Fitting a Nanobody to a Greasy Helical Surface Edged with Acid

The target is the HTH-type transcriptional regulator MT1864/Rv1816-like C-terminal domain-containing protein from Phytohabitans flavus, or possibly one domain of it. The binder is a nanobody, a single antibody domain that reaches its target mainly through three loops, CDR1, CDR2 and CDR3. Every structure and every verdict on binding below was computed, not measured in a laboratory.

Target sequence: MFGTPVPGYEAPAHTTQAATRTLGAFLEPIAALHPGSRAAVLEGQFEAGLADRDPDHPWSGPVLRLGVTGWTRMHGVVSLEVEGHFTQMGFDPGLLFEAEVESLIAEATGSEAG

Starting nanobody sequence: DVQLVESGGGLVQPGGSLRLSCAASGDISGFLFIGWYRQAPGKQRELVATIIAHGVTLYADSVKGRFTISRDNAKNTVYLQMNSLRPEDTAVYYCNAISLGYGGYLGSYWGQGTLVTVSS

Backbone model:
């Protein structure tokens, strides 16, 4: 699923394997923080969805949730900055990005984001 | 595309030290994670240390207190200082970076690896 490209752009099965390795390298640091459950229904859906494609995956629901929500939040910061949406709002988008990363870490470790 | 090049591996006696370097071909300030994995013969690749955000560091339990990860954004380089080395630290060490690229795509970048051998 993750990393599936458009038709005609798709490389061989190795491209799908590369996407799987990218997911693993992204989730491994999050898993090492041993995050607790905070949204059990959503976490269960992530576990079940991934298990349909990879029944032997090592990722817990909390790790998968933080991976997806962290990615979406950081993607939002980067995309909005690149498109100029923060121009003239009077803050440093780099500091916003840092705050979102710190929030991910704080949630993963059971601390409240600052 | 970002290229990562490791250096600093070698043969060292138990109790010795090595410093690994990972030079990036591009700006590393936007990487979400940048750090080190290792793979011993016949074993799966494992996380050793990574920098999360601009200063939060994470270490595998097996290396805590012995290894220190740091980065120099001006040189686009990440370092792994390895002290009190043990034979169990023998592995190929790989630099890895995870980025949020233009358009928000996750990118995963790996170096070719540098061999560390800890042997009497």
């Amino acid at each position: 699923m993750f990393g599936t490209p458009v038709p005609g752009y798709e490389a061989p099965a190795h491209t799908t394997q590369a996407a799987t390795r990218t997911l693993g390298a992204f989730l491994e640091p999050i898993a090492a923080l041993h995050p607790g459950s905070r949204a059990a229904v959503l976490e269960g859906q992530f576990e079940a969805g991934l298990a349909d494609r990879d029944p032997d995956h090592p990722w817990s629901g909390p790790v998968l949730r933080l991976g997806v929500t962290g990615w979406t939040r950081m993607h939002g910061v980067v995309s909005l900055e690149v498109e100029g949406h923060f121009t003239q709002m009077g803050f440093d988008p780099g500091l916003l990005f840092e705050a979102e990363v710190e929030s991910l870490i704080a949630e993963a470790t059971g601390s409240e984001a600052g | 595309d970002v290229q990562l090049v490791e250096s600093g591996g070698g043969l060292v006696q138990p109790g010795g030290s090595l410093r690994l370097s990972c030079a990036a071909s591009g700006d590393i300030s936007g990487f979400l994670f940048i750090g080190w994995y290792r793979q011993a013969p016949g074993k799966q690749r494992e996380l050793v240390a990574t920098i999360i955000a601009h200063g939060v560091t994470l270490y595998a339990d097996s290396v805590k207190g012995r290894f220190t990860i740091s980065r120099d954004n001006a040189k686009n380089t990440v370092y792994l200082q390895m002290n009190s080395l043990r034979p169990e630290d023998t592995a190929v060490y790989y630099c890895n970076a995870i980025s949020l690229g233009y358009g928000g795509y996750l990118g995963s970048y790996w170096g070719q690896g540098t061999l560390v051998t800890v042997s009497s």

Residues are numbered sequentially along each chain shown, not by an antibody numbering scheme.

The site posed a mixed chemical problem. Most of it lay on helices and was greasy: Phe26, Pro29, Leu33, Trp71, Met74, Val78, Phe97, Val101 and Ile105. Around these sat acidic residues, Glu28, Glu83, Glu98 and Glu102. A binder therefore had to bury oily side chains against the first group without leaving the charges of the second unanswered. In the starting model, the nanobody's CDR3 lay over the target's Phe26, Trp71 and Met74, while its CDR2 reached toward Glu98, Val101 and Ile105. Each mutant below was compared with the parent, meaning the best design up to that point.

The first mutant carried two mutations, H54V in CDR2 and L100E in CDR3. Predicted binding was weaker, so the starting design remained the parent. His54 had rested on the target's Glu98, and Leu100 on its Met74, Val78 and Phe97. No reliable pose emerged for the mutant. Placing a charged glutamate where leucine had met greasy residues probably hurt, but the two mutations were never separated.

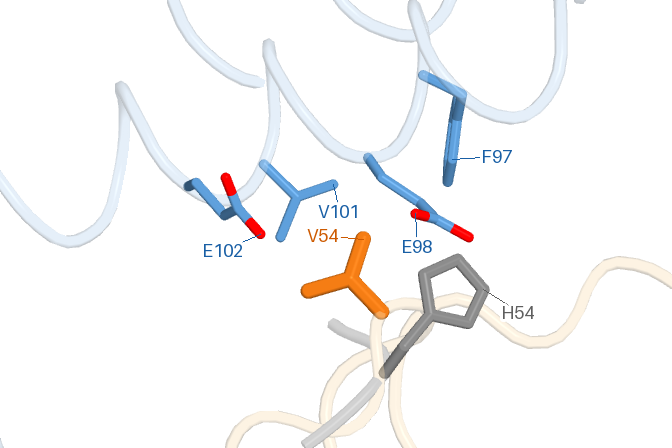
H54V, with the old side chain in gray, the new one in orange and the target's Phe97, Glu98, Val101 and Glu102 in blue. Here and below, any dashes link polar atoms that lie close in one sampled model; the discussion ignores those that don't recur across predictions.

Next came S108G, near the end of CDR3. Predicted affinity rose, and this mutant became the parent. Ser108 had leaned on the target's Thr22; Gly108 made only slight contact there, while the binder's Trp110 gained contact with the target's Ala25. Removing a small polar side chain may have let the neighboring surface settle more closely.

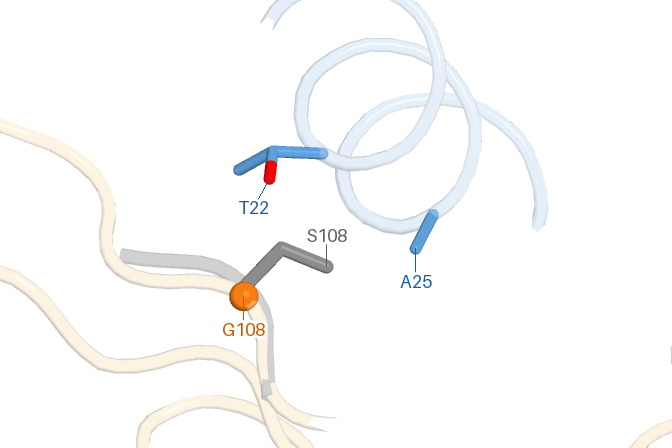
S108G beside the target's Thr22 and Ala25.

The same position was then given a large aromatic side chain, G108Y. The mutation was predicted to be very harmful, and the parent stayed. The glycine had only grazed the target's Thr22, and with tyrosine the placement of the binder became uncertain. The likeliest reason is size: a bulky ring had to fit where almost nothing had been.

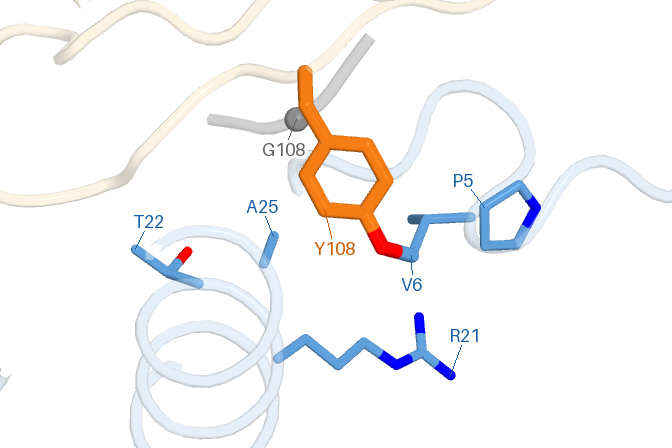
G108Y near the target's Pro5, Val6, Arg21, Thr22 and Ala25.

L106V followed, also in CDR3. Predicted affinity fell sharply, and the parent was kept. Leu106 had packed against the target's Phe26 and Trp71, two large aromatic residues. Valine is greasy too, but shorter, and the modelled complex lost its clear arrangement. Oily character alone was apparently not enough here.

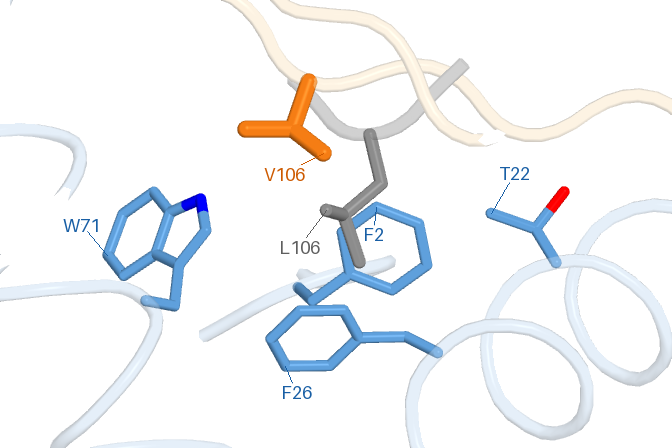
L106V facing the target's Phe2, Thr22, Phe26 and Trp71.

L106I tested the same contact with a side chain of leucine's own size. Predicted binding was again much weaker, so the parent did not change. Once more the contacts with the target's Phe26 and Trp71 could not be placed with confidence. Isoleucine has the same atoms as leucine but branches closer to the backbone, which suggests that shape, as well as greasiness, mattered at this spot.

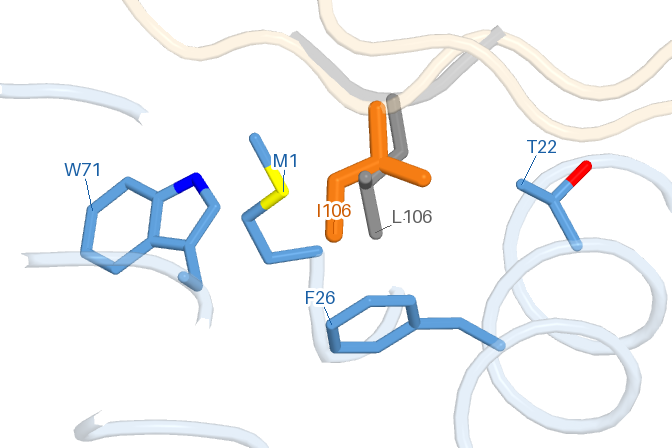
L106I facing the target's Met1, Thr22, Phe26 and Trp71.

Attention moved to CDR2 with I52N. This mutation, too, was predicted to be very harmful, and it was not carried forward. Ile52 had packed against the target's Ile105, one greasy side chain against another. Asparagine is polar and has little to offer such a neighbor, a plausible reason why the predicted pose was no longer dependable.

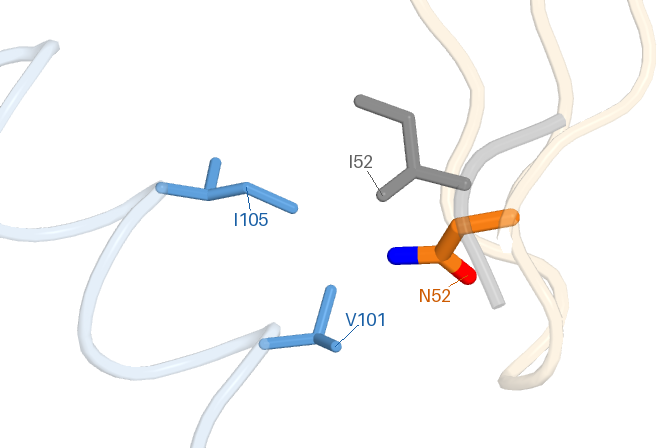
I52N laid onto the earlier design's pose, with the target's Val101 and Ile105.

Two nearby CDR2 positions changed together in the next mutant, A53G and G55R. Predicted binding was stronger, and both mutations passed into the new parent. Ala53 had packed on the target's Val101; Gly53 only skimmed Phe97, Glu98 and Val101. Gly55 had made no lasting contact, whereas Arg55 lay against Glu98 and formed a salt bridge with Glu102. Opposite charges offer a natural explanation, though this mutant alone could not divide the credit. There were costs as well: the binder's Leu32 left the target's Met74, and Trp110 left Ala25.

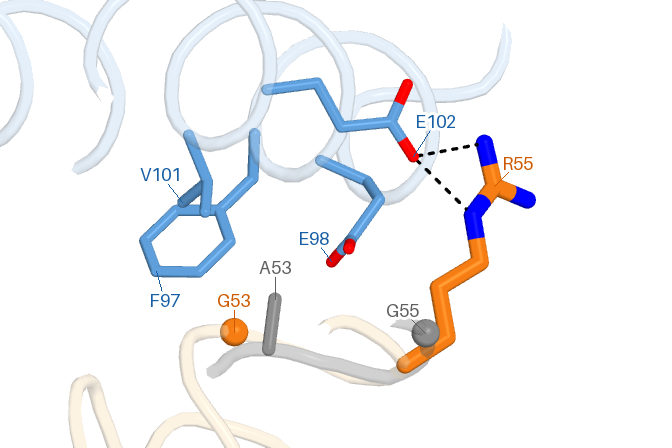
A53G and G55R beside the target's Phe97, Glu98, Val101 and Glu102.

H54K was then paired with Y105T in CDR3. Predicted affinity fell, and the parent held its place. Lys54 kept the contacts His54 had made with the target's Glu98, including a hydrogen bond from its backbone, and residue 105 had no lasting contact before or after. The binder's Arg55, however, no longer packed on Glu98. Two positive side chains side by side may have competed for the same acidic area, but which mutation did the harm remains open.

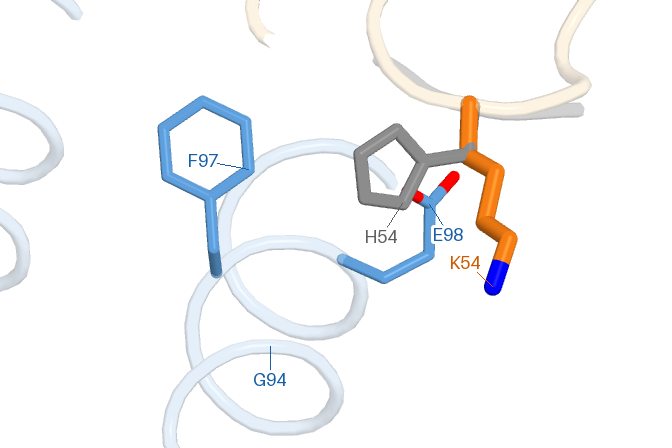
H54K near the target's Gly94, Phe97 and Glu98.

Another pair joined L32M in CDR1 to R55Y in CDR2. Predicted binding was weaker, and neither mutation was kept. Met32 held on to the target's Phe26 and added Met74. Tyr55 still packed on Glu98 but could not keep the salt bridge with Glu102, since tyrosine lacks arginine's positive charge. That loss may explain the result, although the pair was not tested apart.

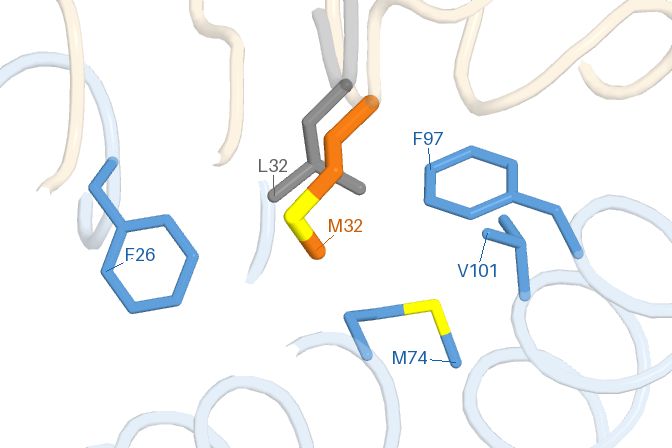
L32M near the target's Phe26, Met74, Phe97 and Val101.

The following mutant combined G53L and L58M, both in CDR2. Predicted affinity fell by a wide margin, and the parent was retained. Leu53 packed on the target's Phe97 and Val101, more firmly than glycine had, and Met58 kept all of Leu58's contacts with Pro29, Ala32 and Leu33. Elsewhere, His54 lost its backbone hydrogen bond to Glu98, Ile98 came away from Phe26 and Tyr102 from Glu83. The added bulk at position 53 may have shifted the binder, but the mutations were not isolated.

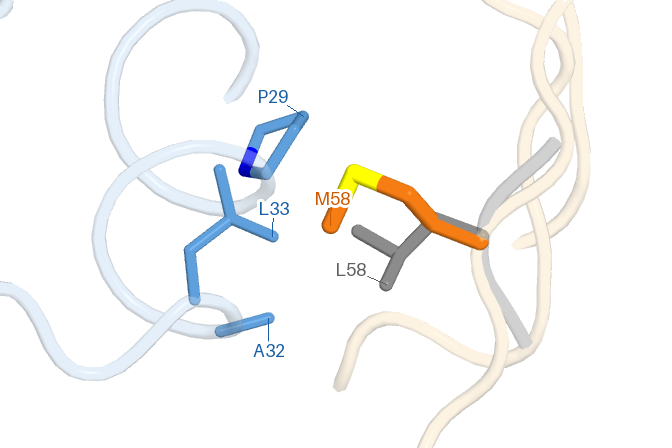
L58M against the target's Pro29, Ala32 and Leu33.

R55W replaced the arginine by itself. It was predicted to be very harmful, and the parent stood. Arg55 had packed on the target's Glu98 and bridged to Glu102; with tryptophan, no trustworthy arrangement was found. A large, uncharged ring cannot pair with an acidic residue as arginine can, which is the simplest reading of the fall.

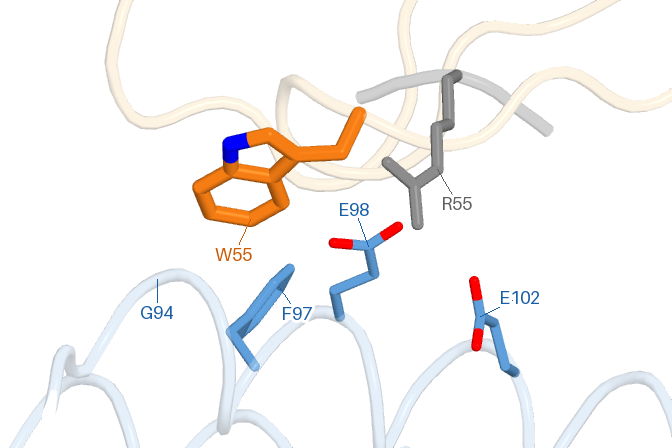
R55W near the target's Gly94, Phe97, Glu98 and Glu102.

I52H returned to the greasy CDR2 contact. Predicted binding was far weaker, leaving the parent as it was. In this parent Ile52 packed on both Val101 and Ile105 of the target, and with histidine the pose became unclear. As with asparagine, a polar side chain seems a poor partner for two oily ones.

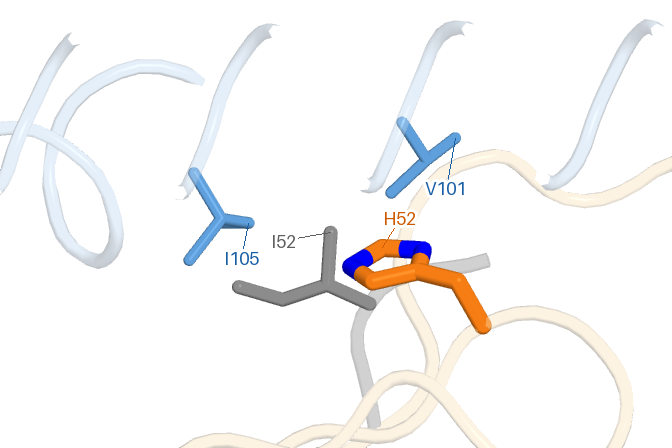
I52H facing the target's Val101 and Ile105.

L106Q put a polar side chain at the CDR3 position where valine and isoleucine had been tried. The drop in predicted affinity was again large, and the mutation was dropped. Leucine's packing on the target's Phe26 and Trp71 gave way to an uncertain placement. Glutamine is about as long as leucine but polar, so length without greasiness was no substitute either.

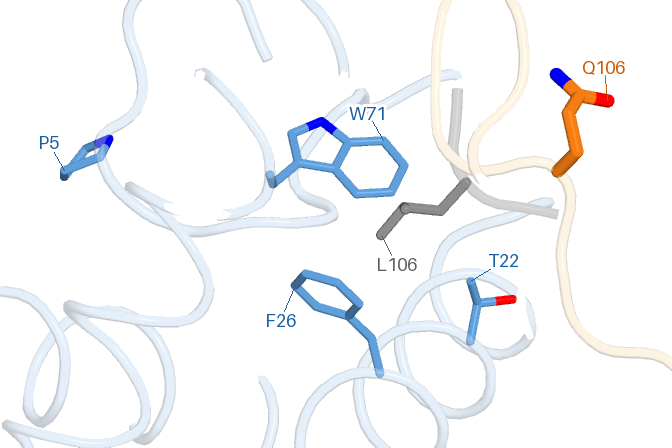
L106Q facing the target's Pro5, Thr22, Phe26 and Trp71.

G108S restored the original serine in the improved background. Predicted binding was weaker, and Gly108 stayed in the parent. Ser108 packed on the target's Thr22 once more, so this mutant regained a contact and still lost ground. A contact is not automatically worth having; here, the smallest residue again appeared to suit the space best.

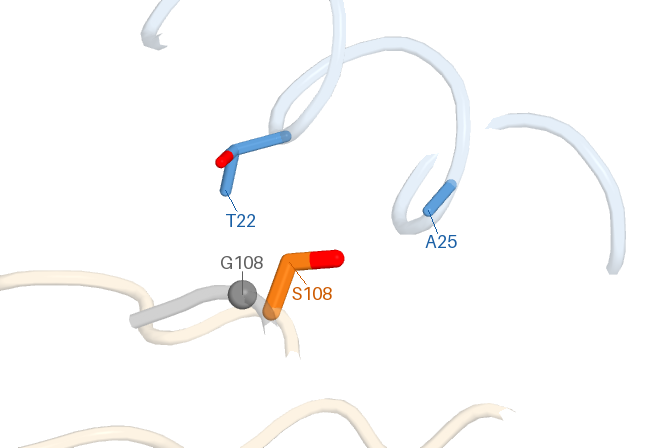
G108S beside the target's Thr22 and Ala25.

V56A trimmed a greasy CDR2 side chain. The mutation was predicted to be helpful, and the mutant became the parent. Val56 had packed on the target's Ile105, while Ala56 hardly reached it. The listed contacts do not explain why losing that packing should help.

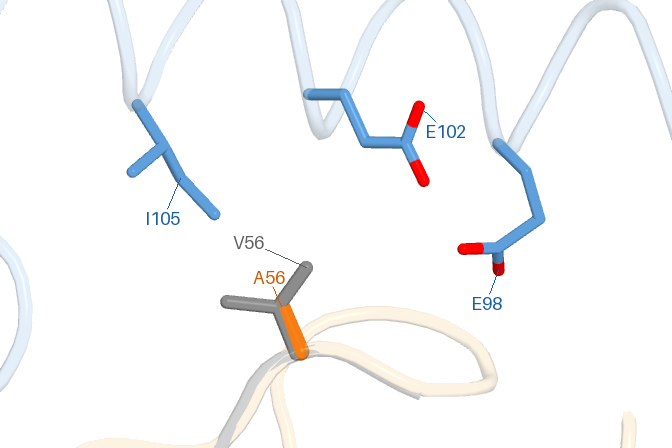
V56A near the target's Glu98, Glu102 and Ile105.

G104R placed a long, charged side chain in CDR3. Predicted affinity fell, and the mutation was not adopted. The backbone of Gly104 had made hydrogen bonds to the target's Trp71 and His75, and Arg104 kept no lasting contact. Next to it, Tyr102 lost its hydrogen bond and packing with Glu83, and Gly103 its backbone hydrogen bond to Ser79. The larger side chain probably disturbed this closely fitted stretch.

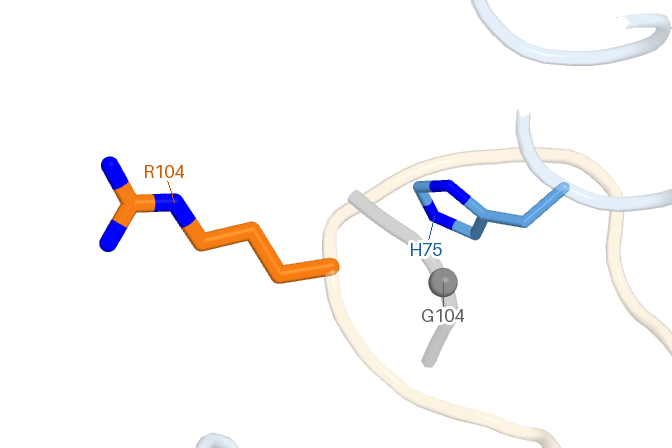
G104R beside the target's His75, with the old binder laid onto the new pose.

R55G removed the arginine side chain while leaving Gly53 in place. Predicted binding was weaker, so Arg55 remained. The salt bridge with the target's Glu102 disappeared and nothing lasting replaced it at that position, despite new contacts from Leu32 to Met74 and Leu47 to Glu28. This single mutation supports the view that the arginine itself was useful, most likely through its charge.

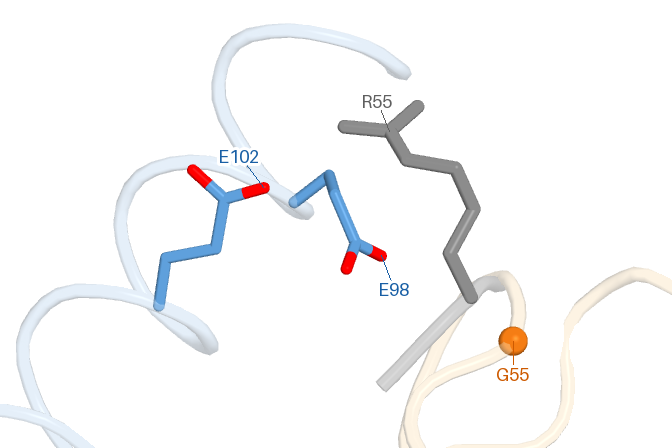
R55G near the target's Glu98 and Glu102.

G103A added one methyl group in CDR3. It was predicted to be harmless, with affinity essentially unchanged, and the parent was kept. The backbone hydrogen bond from residue 103 to the target's Ser79 was lost, but Tyr102 gained one from its own backbone to His75, and Leu32 packed on Met74. These gains may have offset the loss.

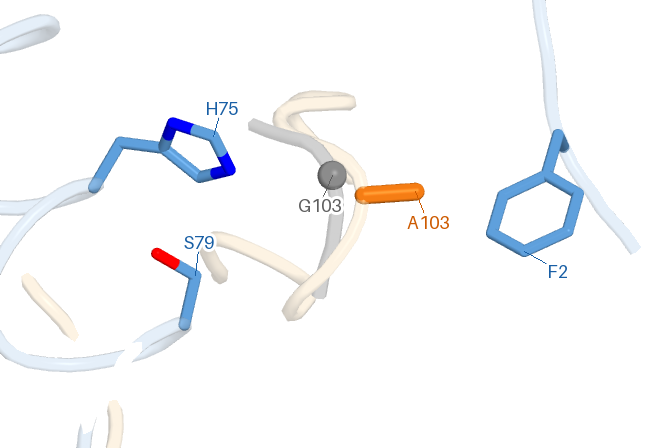
G103A near the target's Phe2, His75 and Ser79.

The overall best design was therefore the V56A mutant, which carried A53G, G55R, V56A and S108G together. Its predicted binding was far stronger than that of the starting nanobody.

Final nanobody sequence: DVQLVESGGGLVQPGGSLRLSCAASGDISGFLFIGWYRQAPGKQRELVATIIGHRATLYADSVKGRFTISRDNAKNTVYLQMNSLRPEDTAVYYCNAISLGYGGYLGGYWGQGTLVTVSS

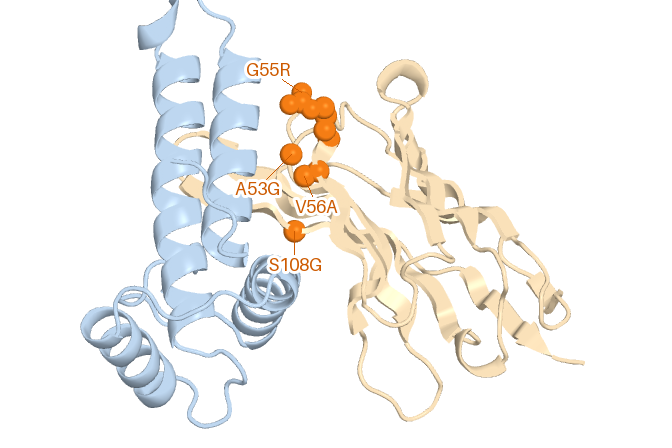
The whole final complex, with the target in pale blue, the binder in pale orange and the side chains that differ from the start as orange spheres.

What does this target want from a binder? The predictions favor a greasy core with one well-placed positive charge. In CDR3, Leu106 should stay leucine against the target's Phe26 and Trp71, since valine, isoleucine and glutamine all fared much worse. In CDR2, Ile52 should stay greasy against Val101 and Ile105; both polar replacements failed badly in the predictions. Position 55 favors arginine, facing Glu102, over glycine or tryptophan, and probably over tyrosine, which was tried only alongside L32M.

Small residues matter too. Position 108 favors glycine over serine and especially tyrosine. Gly104 is better left without a long charged side chain, while position 103 accepts glycine or alanine. Alanine is favored over valine at 56, for reasons the contacts leave unclear. The evidence on positions 32, 53, 54, 58, 100 and 105 is weaker, because their mutations came only in pairs; keeping the final design's residues there is the cautious choice. Phe33, Ile98 and Tyr102 also touch the target in the final model but were never varied, so their importance is untested. Above all, the predictions warn against polar groups in the greasy core, bulk where glycine fits, and counting contacts as if each one must help.